# Substitutions in an antibody Fv designed against a Neglectibacter heavy-metal-associated domain

The starting design was an antibody Fv modelled against the helices and adjoining loops of a heavy-metal-associated domain-containing protein from Neglectibacter. All structures and effects were computed, and none was measured experimentally.

Target sequence, possibly one domain of the protein: MFGKKDRQEIKIGINGMHCEMCSARMQKAFLDAKGVLKAEVSLSDKCADIVYDAGKISAKDLKNIVTETGYEPV

Starting design: VH: EVQLVESGGGLVQPGGSLRLSCAASGYTKYLPYFNWVRQAPGKGLEWVGDIHQVLGVTNYNQNFKDRFTISRDKSKNTAYLQMNSLRAEDTAVYYCARLLHNPDIPFMFLYWGQGTLVTVSS VL: DIQMTQSPSSLSASVGDRVTITCRASESLSGENKDFLNWFQQKPGKAPKLLIYSASTLQSGVPSRFSGSGSGTDFTLTISSLQPEDFATYYCHQGKALPMAFGQGTKVEIK

A model of the two together, with the target as the first chain:
Amino acid sequence: MFGKKDRQEIKIGINGMHCEMCSARMQKAFLDAKGVLKAEVSLSDKCADIVYDAGKISAKDLKNIVTETGYEPV
Amino acid sequence: EVQLVESGGGLVQPGGSLRLSCAASGYTKYLPYFNWVRQAPGKGLEWVGDIHQVLGVTNYNQNFKDRFTISRDKSKNTAYLQMNSLRAEDTAVYYCARLLHNPDIPFMFLYWGQGTLVTVSS
Amino acid sequence: DIQMTQSPSSLSASVGDRVTITCRASESLSGENKDFLNWFQQKPGKAPKLLIYSASTLQSGVPSRFSGSGSGTDFTLTISSLQPEDFATYYCHQGKALPMAFGQGTKVEIK
């Protein structure tokens, strides 16, 4: 049996995405992070919808990924 | 002043492997991506891929994804391009380039290294 | 992927001539409020140098004889009075979508 995942969902608003490269880079950064199970980044809605394992990554860590990628979490 | 120095180029036989390095120095805090761009002799510029210096997130031109791997060492402020199964058409000058991290002003490829020559020949 | 096409592939001109290079993208390069089109100059044996970003904004230290115009899919680099040091190859570049792409280049030769 595999270990139990602590699934959580979060929507993070993101300022500073102005192009398809912006949203693509943001989505790749989330999907590559350990503990992120699913990520959908919307350029038009200026947000990310993320499913994650809270035992591996926190909401604060997810917001830090936004900052490190070059954008502002809201 | 930001400086980028490529190294590791040279002569290699078809089917061989080579690892290129790009060492960055100067104030690079706001230059989050290392980019590899190549130029075959007498030809134009071709984007190979990039890596985020802190997060390690990579993006590839799909033409290279299976044979080329981009990595970095945060502590050395250095990126690498591992090239495998090399072919004659991979002969090129390989440039390292950094872009400014500013979502309101897209300064793409603001800083470039001098390039390192890779020659694939029997 | 976005295809970038430059015209002409090469040209010859005299010192003092007005030179125009065009770049066409297969898709619009317009984002929310900017066009993600850049122009680079490359002299023989040297790395490329950024001239113009966001279609029309001159990079610091670039002479004012260089200008960029256009939007959407069609862009133009203009050199208002060609100088001997402008002998180079010029590339447009799209920074809107991955994979990033360059035009095939325009070689400017001095007569």

The prefixes H: and L: mark heavy- and light-chain residues, and target residues have no prefix. Numbering is sequential along each chain.

Target R25 formed a salt bridge with H:D50 and lay against H:Y33 and L:L98. CDR-H2 reached K28, A29, D32 and E68, while CDR-H3 met G70. The light chain covered H18 through M21, with L:E32 paired to K46 and L:E27 near the similarly charged E20.

## H to N at H:52 and H to V at H:101

The mutant combining H to N at position H:52 and H to V at position H:101 was classified as strongly affinity-enhancing in the prediction. Asparagine preserved the hydrogen bond to the E68 backbone. Valine gave up histidine's bond to the G70 backbone and only grazed Y71, while H:L55 gained contact with I65. Smaller side chains may have allowed better seating, although neither was tested alone. This became the working design.

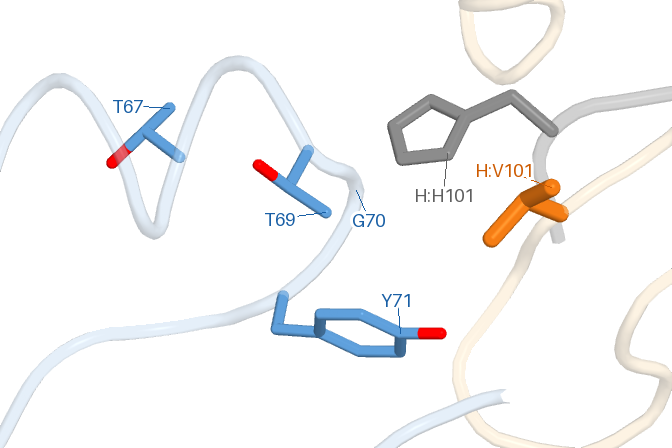
H to V at H:101 near T67, T69, G70 and Y71, with the old side chain gray, the new one orange and target residues blue. These views use one predicted model apiece and draw its polar contacts as dashes; only those that persist from model to model count as bonds in the text.

## Y to D at H:33 and F to R at H:107

For Y to D at position H:33 with F to R at position H:107, the computed call was far worse. H:Y33 had rested against R25, whereas H:F107 had lacked a consistent contact. The variant could not be placed reliably. Losing an aromatic ring or adding positive charge near R25 may have been responsible. Neither substitution was kept.

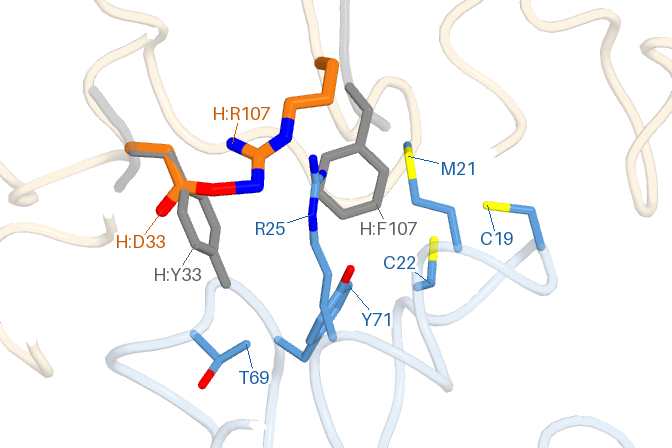
Y to D at H:33 and F to R at H:107, with C19, M21, C22, R25, T69 and Y71.

## V to Y at H:57 and A to W at L:97

With V to Y at position H:57 and A to W at position L:97, the modelled association seemed to deteriorate sharply. The valine had fitted against K28, A29 and D32, and the alanine had brushed E20 and M21. No dependable pose emerged, possibly because one or both rings were too bulky. The pair was discarded.

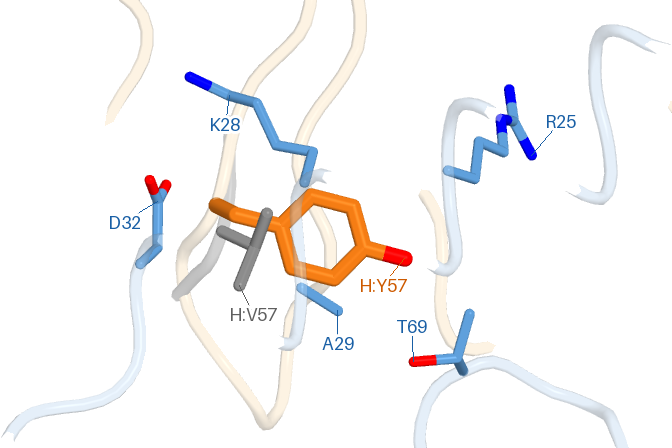
V to Y at H:57, with R25, K28, A29, D32 and T69.

## D to K at H:104 and F to K at H:107

With D to K at position H:104 and F to K at position H:107, the Fv was predicted to bind much less tightly. H:104 exchanged a marginal contact with H18 for one with E72, and H:107 still had no stable partner. H:P103 gained contact with Y71 and L:K96 a backbone bond to E20, but H:L55 lost I65, L:L98 lost R25, and L:E32 lost its backbone bond to H18. The added positive charge may have shifted the Fv unfavorably. The working design was unchanged.

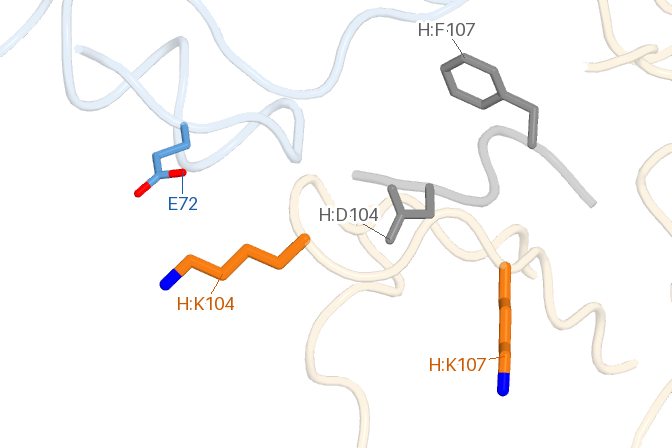
D to K at H:104 and F to K at H:107, with E72 and the old binder laid onto the new pose.

## L to E at H:99

In the computational screen, L to E at position H:99 was predicted to strengthen binding. Leucine had made no lasting contact, whereas glutamate gave R25 a second salt bridge alongside that from H:D50. Arginine can engage two carboxylates at once, which probably explained the gain. L:K96 also gained a backbone bond to E20, while L:E32 lost its backbone bond to H18 and L:L98 left R25. The substitution was carried into the working design.

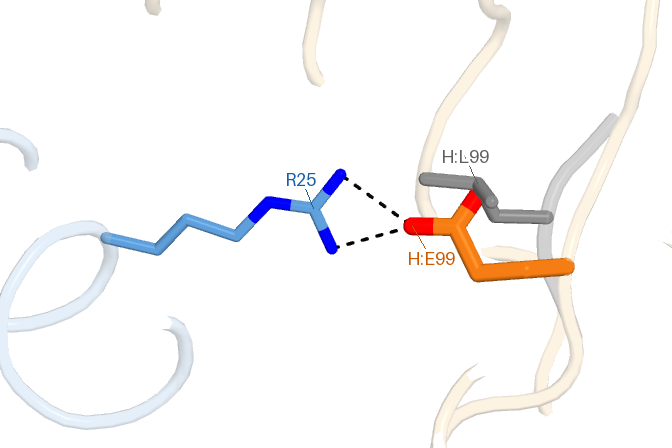
L to E at H:99, with R25.

## Y to F at H:33 and V to A at H:54

The mutant carrying Y to F at position H:33 and V to A at position H:54 was computationally classified as affinity-neutral. Phenylalanine still lay against R25, and alanine still met E68, suggesting that the tyrosine hydroxyl and valine methyl groups contributed little. Neither change was retained.

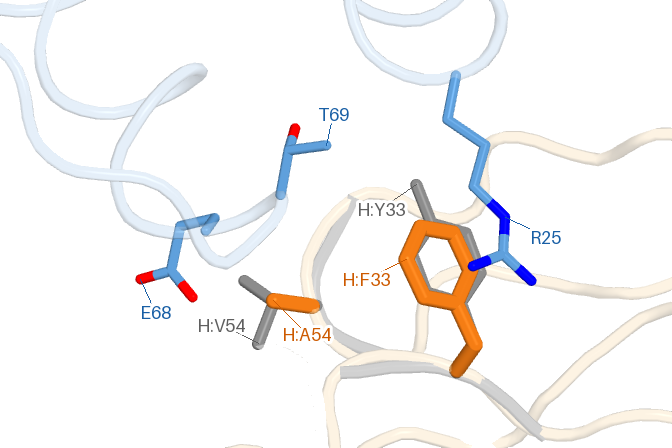
Y to F at H:33 and V to A at H:54, with R25, E68 and T69.

## I to E at H:105

For I to E at position H:105, the predicted call was no appreciable difference. Isoleucine had no regular partner, and glutamate only skimmed H18, as might be expected of a peripheral position. H:V101 lost the packing against Y71 that it had in the working design. The substitution was not adopted.

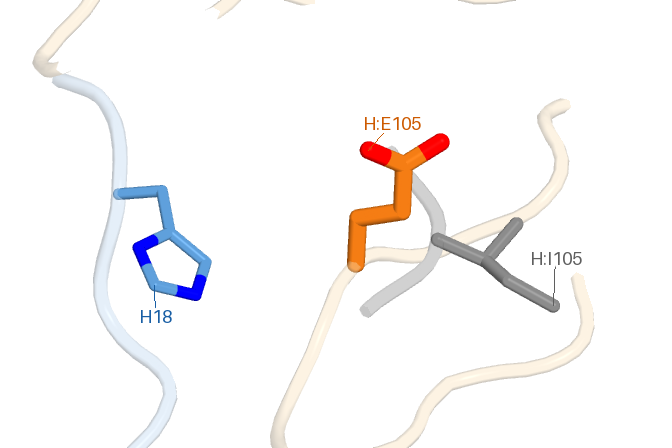
I to E at H:105, with H18.

## P to L at H:103 and D to S at H:104

With P to L at position H:103 and D to S at position H:104, the computed association seemed to hold. Leucine kept the hydrogen bond from proline's backbone to H18 and added packing against Y71 and E72, but H:V101 lost Y71. Serine lightly touched H18, where aspartate had made no consistent contact. The pair was set aside.

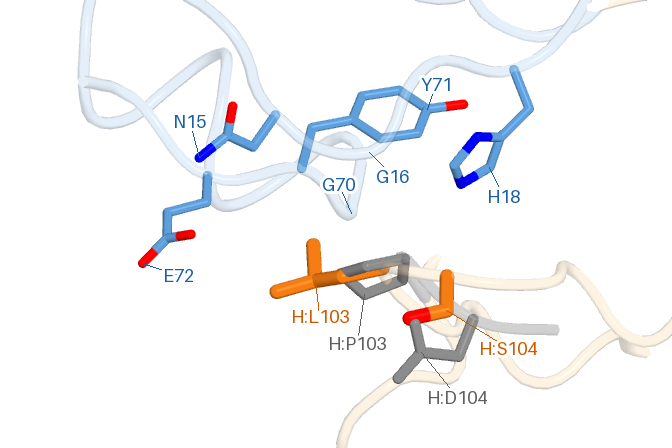
P to L at H:103 and D to S at H:104, with H18, G70, Y71 and E72.

## P to L at H:103

With P to L at position H:103 alone, the Fv was predicted to bind about as tightly as the working design. The bond to H18 persisted, and leucine again met Y71 and E72 as H:V101 lost Y71. One nonpolar contact may simply have replaced another. Proline was retained.

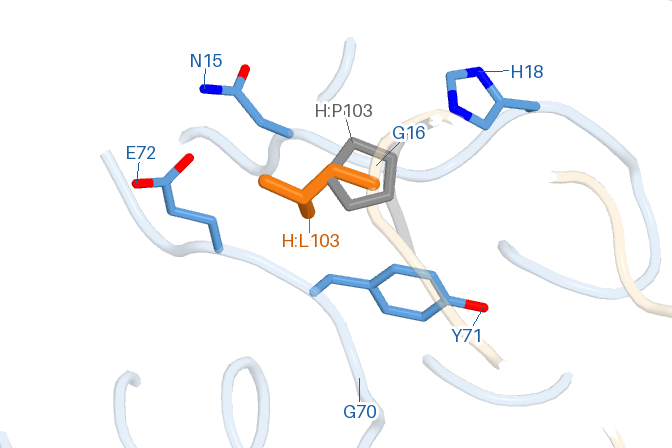
P to L at H:103, with N15, G16, H18, G70, Y71 and E72.

## F to S at H:107 and F to I at L:36

F to S at position H:107 with F to I at position L:36 was predicted to leave binding essentially unchanged. In the working design, H:F107 now rested against M21, C22 and R25, and serine lost these contacts. Isoleucine at L:36 kept C19 but not H18. L:E32 traded its K46 salt bridge for a backbone bond to H18 and packing against H18 and L43, perhaps compensating. Both phenylalanines stayed.

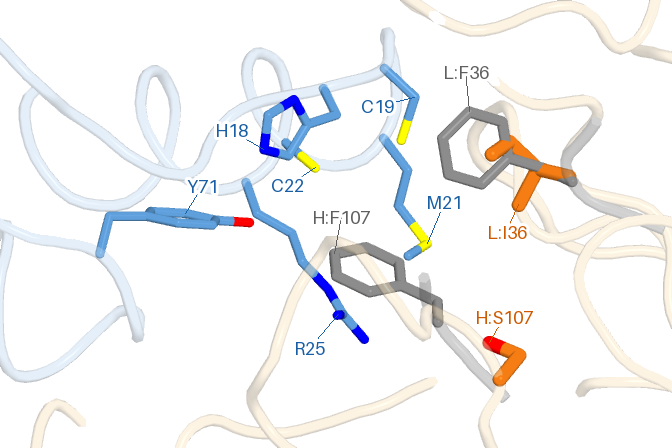
F to S at H:107 and F to I at L:36, with H18, C19, M21, C22, R25 and Y71.

## E to D at H:99 and K to E at L:96

The mutant with E to D at position H:99 and K to E at position L:96 had a predicted classification of affinity-neutral. Aspartate maintained the R25 salt bridge. L:E96 preserved the backbone bonds to E20 and M21, adding packing against C19 and E20 and another hydrogen bond to E20. Its charge lay near E20, but the similar repulsion from L:E27 disappeared, and L:E32 regained its backbone bond to H18. Neither change was carried forward.

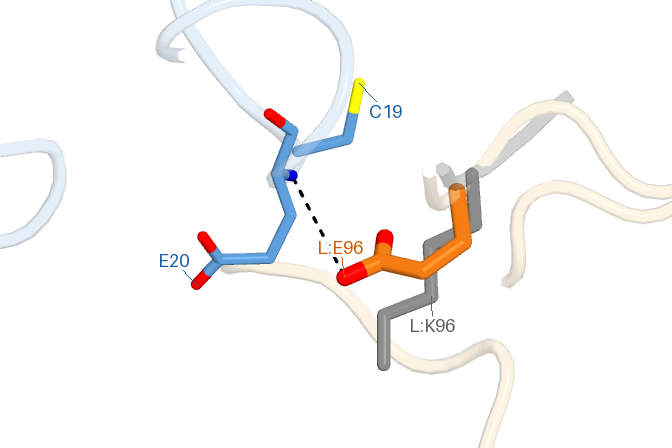
K to E at L:96, with C19 and E20.

## G to N at L:95

For G to N at position L:95, the computed call was little difference. Glycine had scarcely reached C19 and M21. Asparagine settled against M21, a gain possibly offset by H:V101 losing Y71. It was not kept.

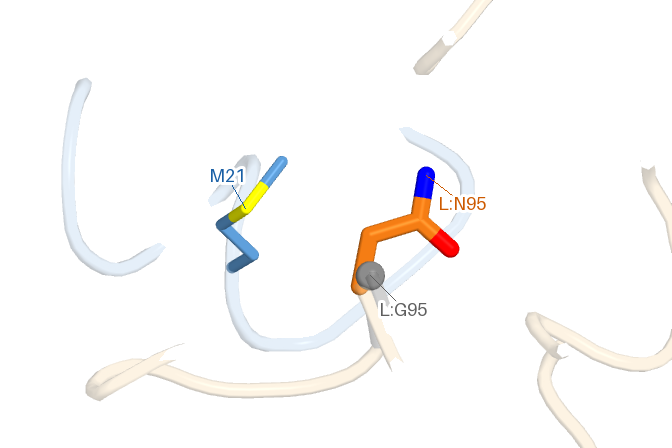
G to N at L:95, with M21.

## G to L at L:95

With G to L at position L:95, the modelled association seemed to hold. Leucine also met M21, and L:E32 recovered its backbone bond to H18. The contacts did not explain why these additions brought no benefit. Glycine remained.

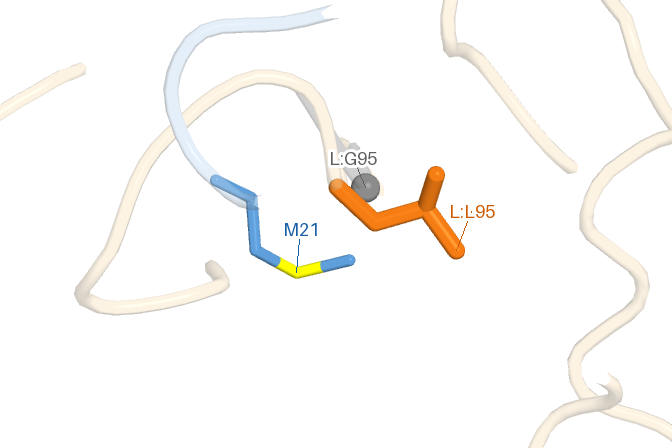
G to L at L:95, with M21.

## N to S at H:102 and A to H at L:97

With N to S at position H:102 and A to H at position L:97, the modelled Fv appeared to bind about as tightly. Serine grazed G70, where asparagine had lacked a stable partner. Histidine made fuller contact with E20 than alanine had, and L:E27 no longer lay near E20. These changes were apparently too minor to matter, and neither was adopted.

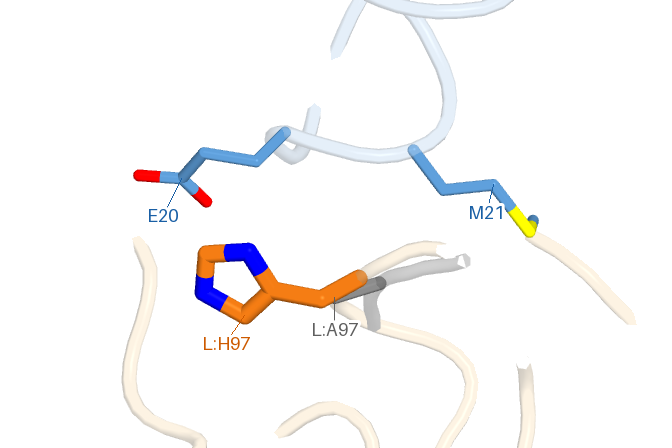
A to H at L:97, with E20 and M21.

## N to R at H:35 and N to D at H:59

In the screen, N to R at position H:35 with N to D at position H:59 was predicted to weaken binding greatly. Both asparagines had lightly touched R25, and H:N59 also K28. Aspartate now lay against K28, while arginine placed a positive charge beside R25, plausibly the main cost. H:P32 lost T69, although L:K96 gained packing against E20 and the L:E27 repulsion eased. The pair was rejected.

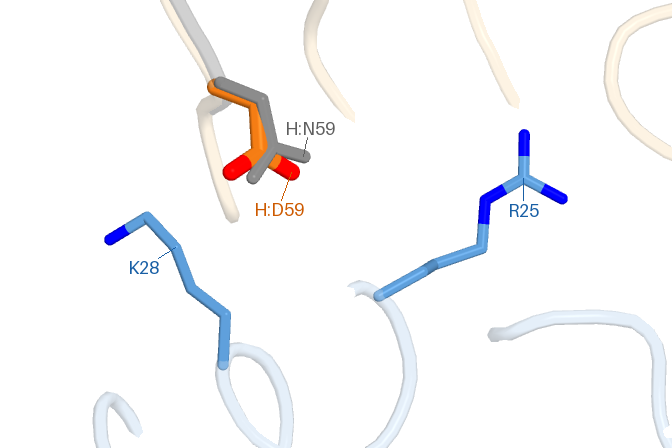
N to D at H:59, with R25 and K28.

## N to K at H:52

The mutant with N to K at position H:52 was classified as strongly affinity-reducing in the prediction. Asparagine had bonded to the E68 backbone, and with lysine no reliable pose was found. Histidine had also made that bond, suggesting that the site accepted compact hydrogen-bond donors but not lysine's length or charge. Asparagine was kept.

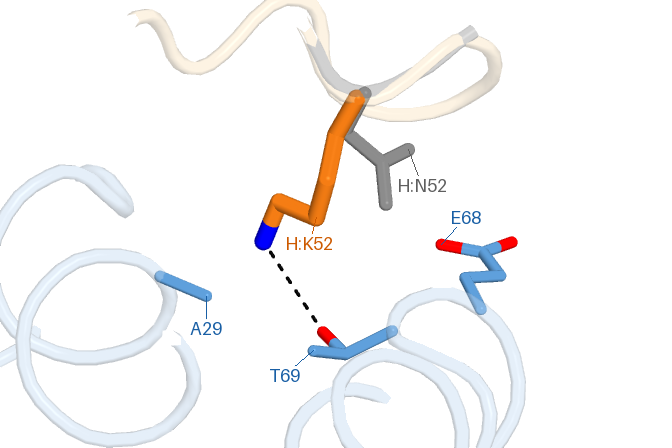
N to K at H:52, with A29, E68 and T69.

## T to S at H:58 and E to R at H:99

For T to S at position H:58 with E to R at position H:99, the computed call was far worse. The resulting complex was too uncertain to assign contacts. H:T58 had bonded to K28 through its backbone, which serine could in principle also do. Reversing the charge of a salt-bridge partner of R25 was therefore the likelier cause, though it was not isolated. Both changes were discarded.

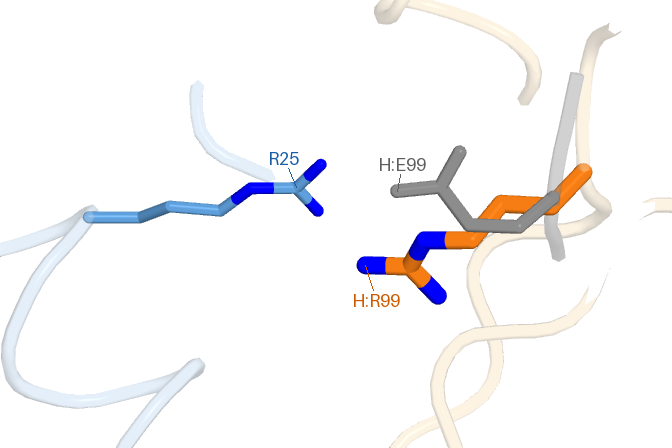
E to R at H:99, with R25 and the variant laid onto the earlier design's pose.

## The final design and what the predictions favored

The best design carried H to N at position H:52, L to E at position H:99 and H to V at position H:101. It had a confidently modelled interface and was predicted to bind far better than the starting design.

Final design: VH: EVQLVESGGGLVQPGGSLRLSCAASGYTKYLPYFNWVRQAPGKGLEWVGDINQVLGVTNYNQNFKDRFTISRDKSKNTAYLQMNSLRAEDTAVYYCARELVNPDIPFMFLYWGQGTLVTVSS VL: DIQMTQSPSSLSASVGDRVTITCRASESLSGENKDFLNWFQQKPGKAPKLLIYSASTLQSGVPSRFSGSGSGTDFTLTISSLQPEDFATYYCHQGKALPMAFGQGTKVEIK

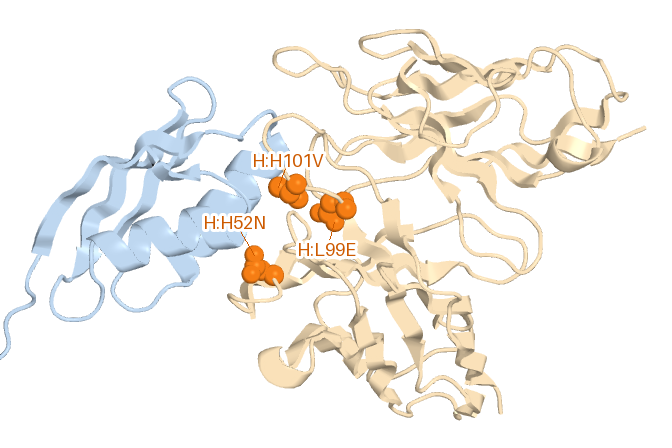
The final complex, with the target pale blue, the binder pale orange and side chains that differ from the start as orange spheres.

The predictions favored surrounding R25 with acidic side chains at H:50 and H:99 and an aromatic ring at H:33. Along E68 to Y71, they favored a compact hydrogen-bond donor at H:52 together with valine at H:101. Aliphatic residues at H:55 and H:57 covered the adjacent helical surface, while the backbone of L:96 and nonpolar side chains at L:98 and L:100 held M21.

Extra packing at H:103 or L:95 offered no predicted advantage. The features to avoid, mostly inferred from paired substitutions, were positive charge near R25 or in CDR-H3, lysine at H:52, aspartate in place of the H:33 ring, and large aromatics introduced together at H:57 and L:97.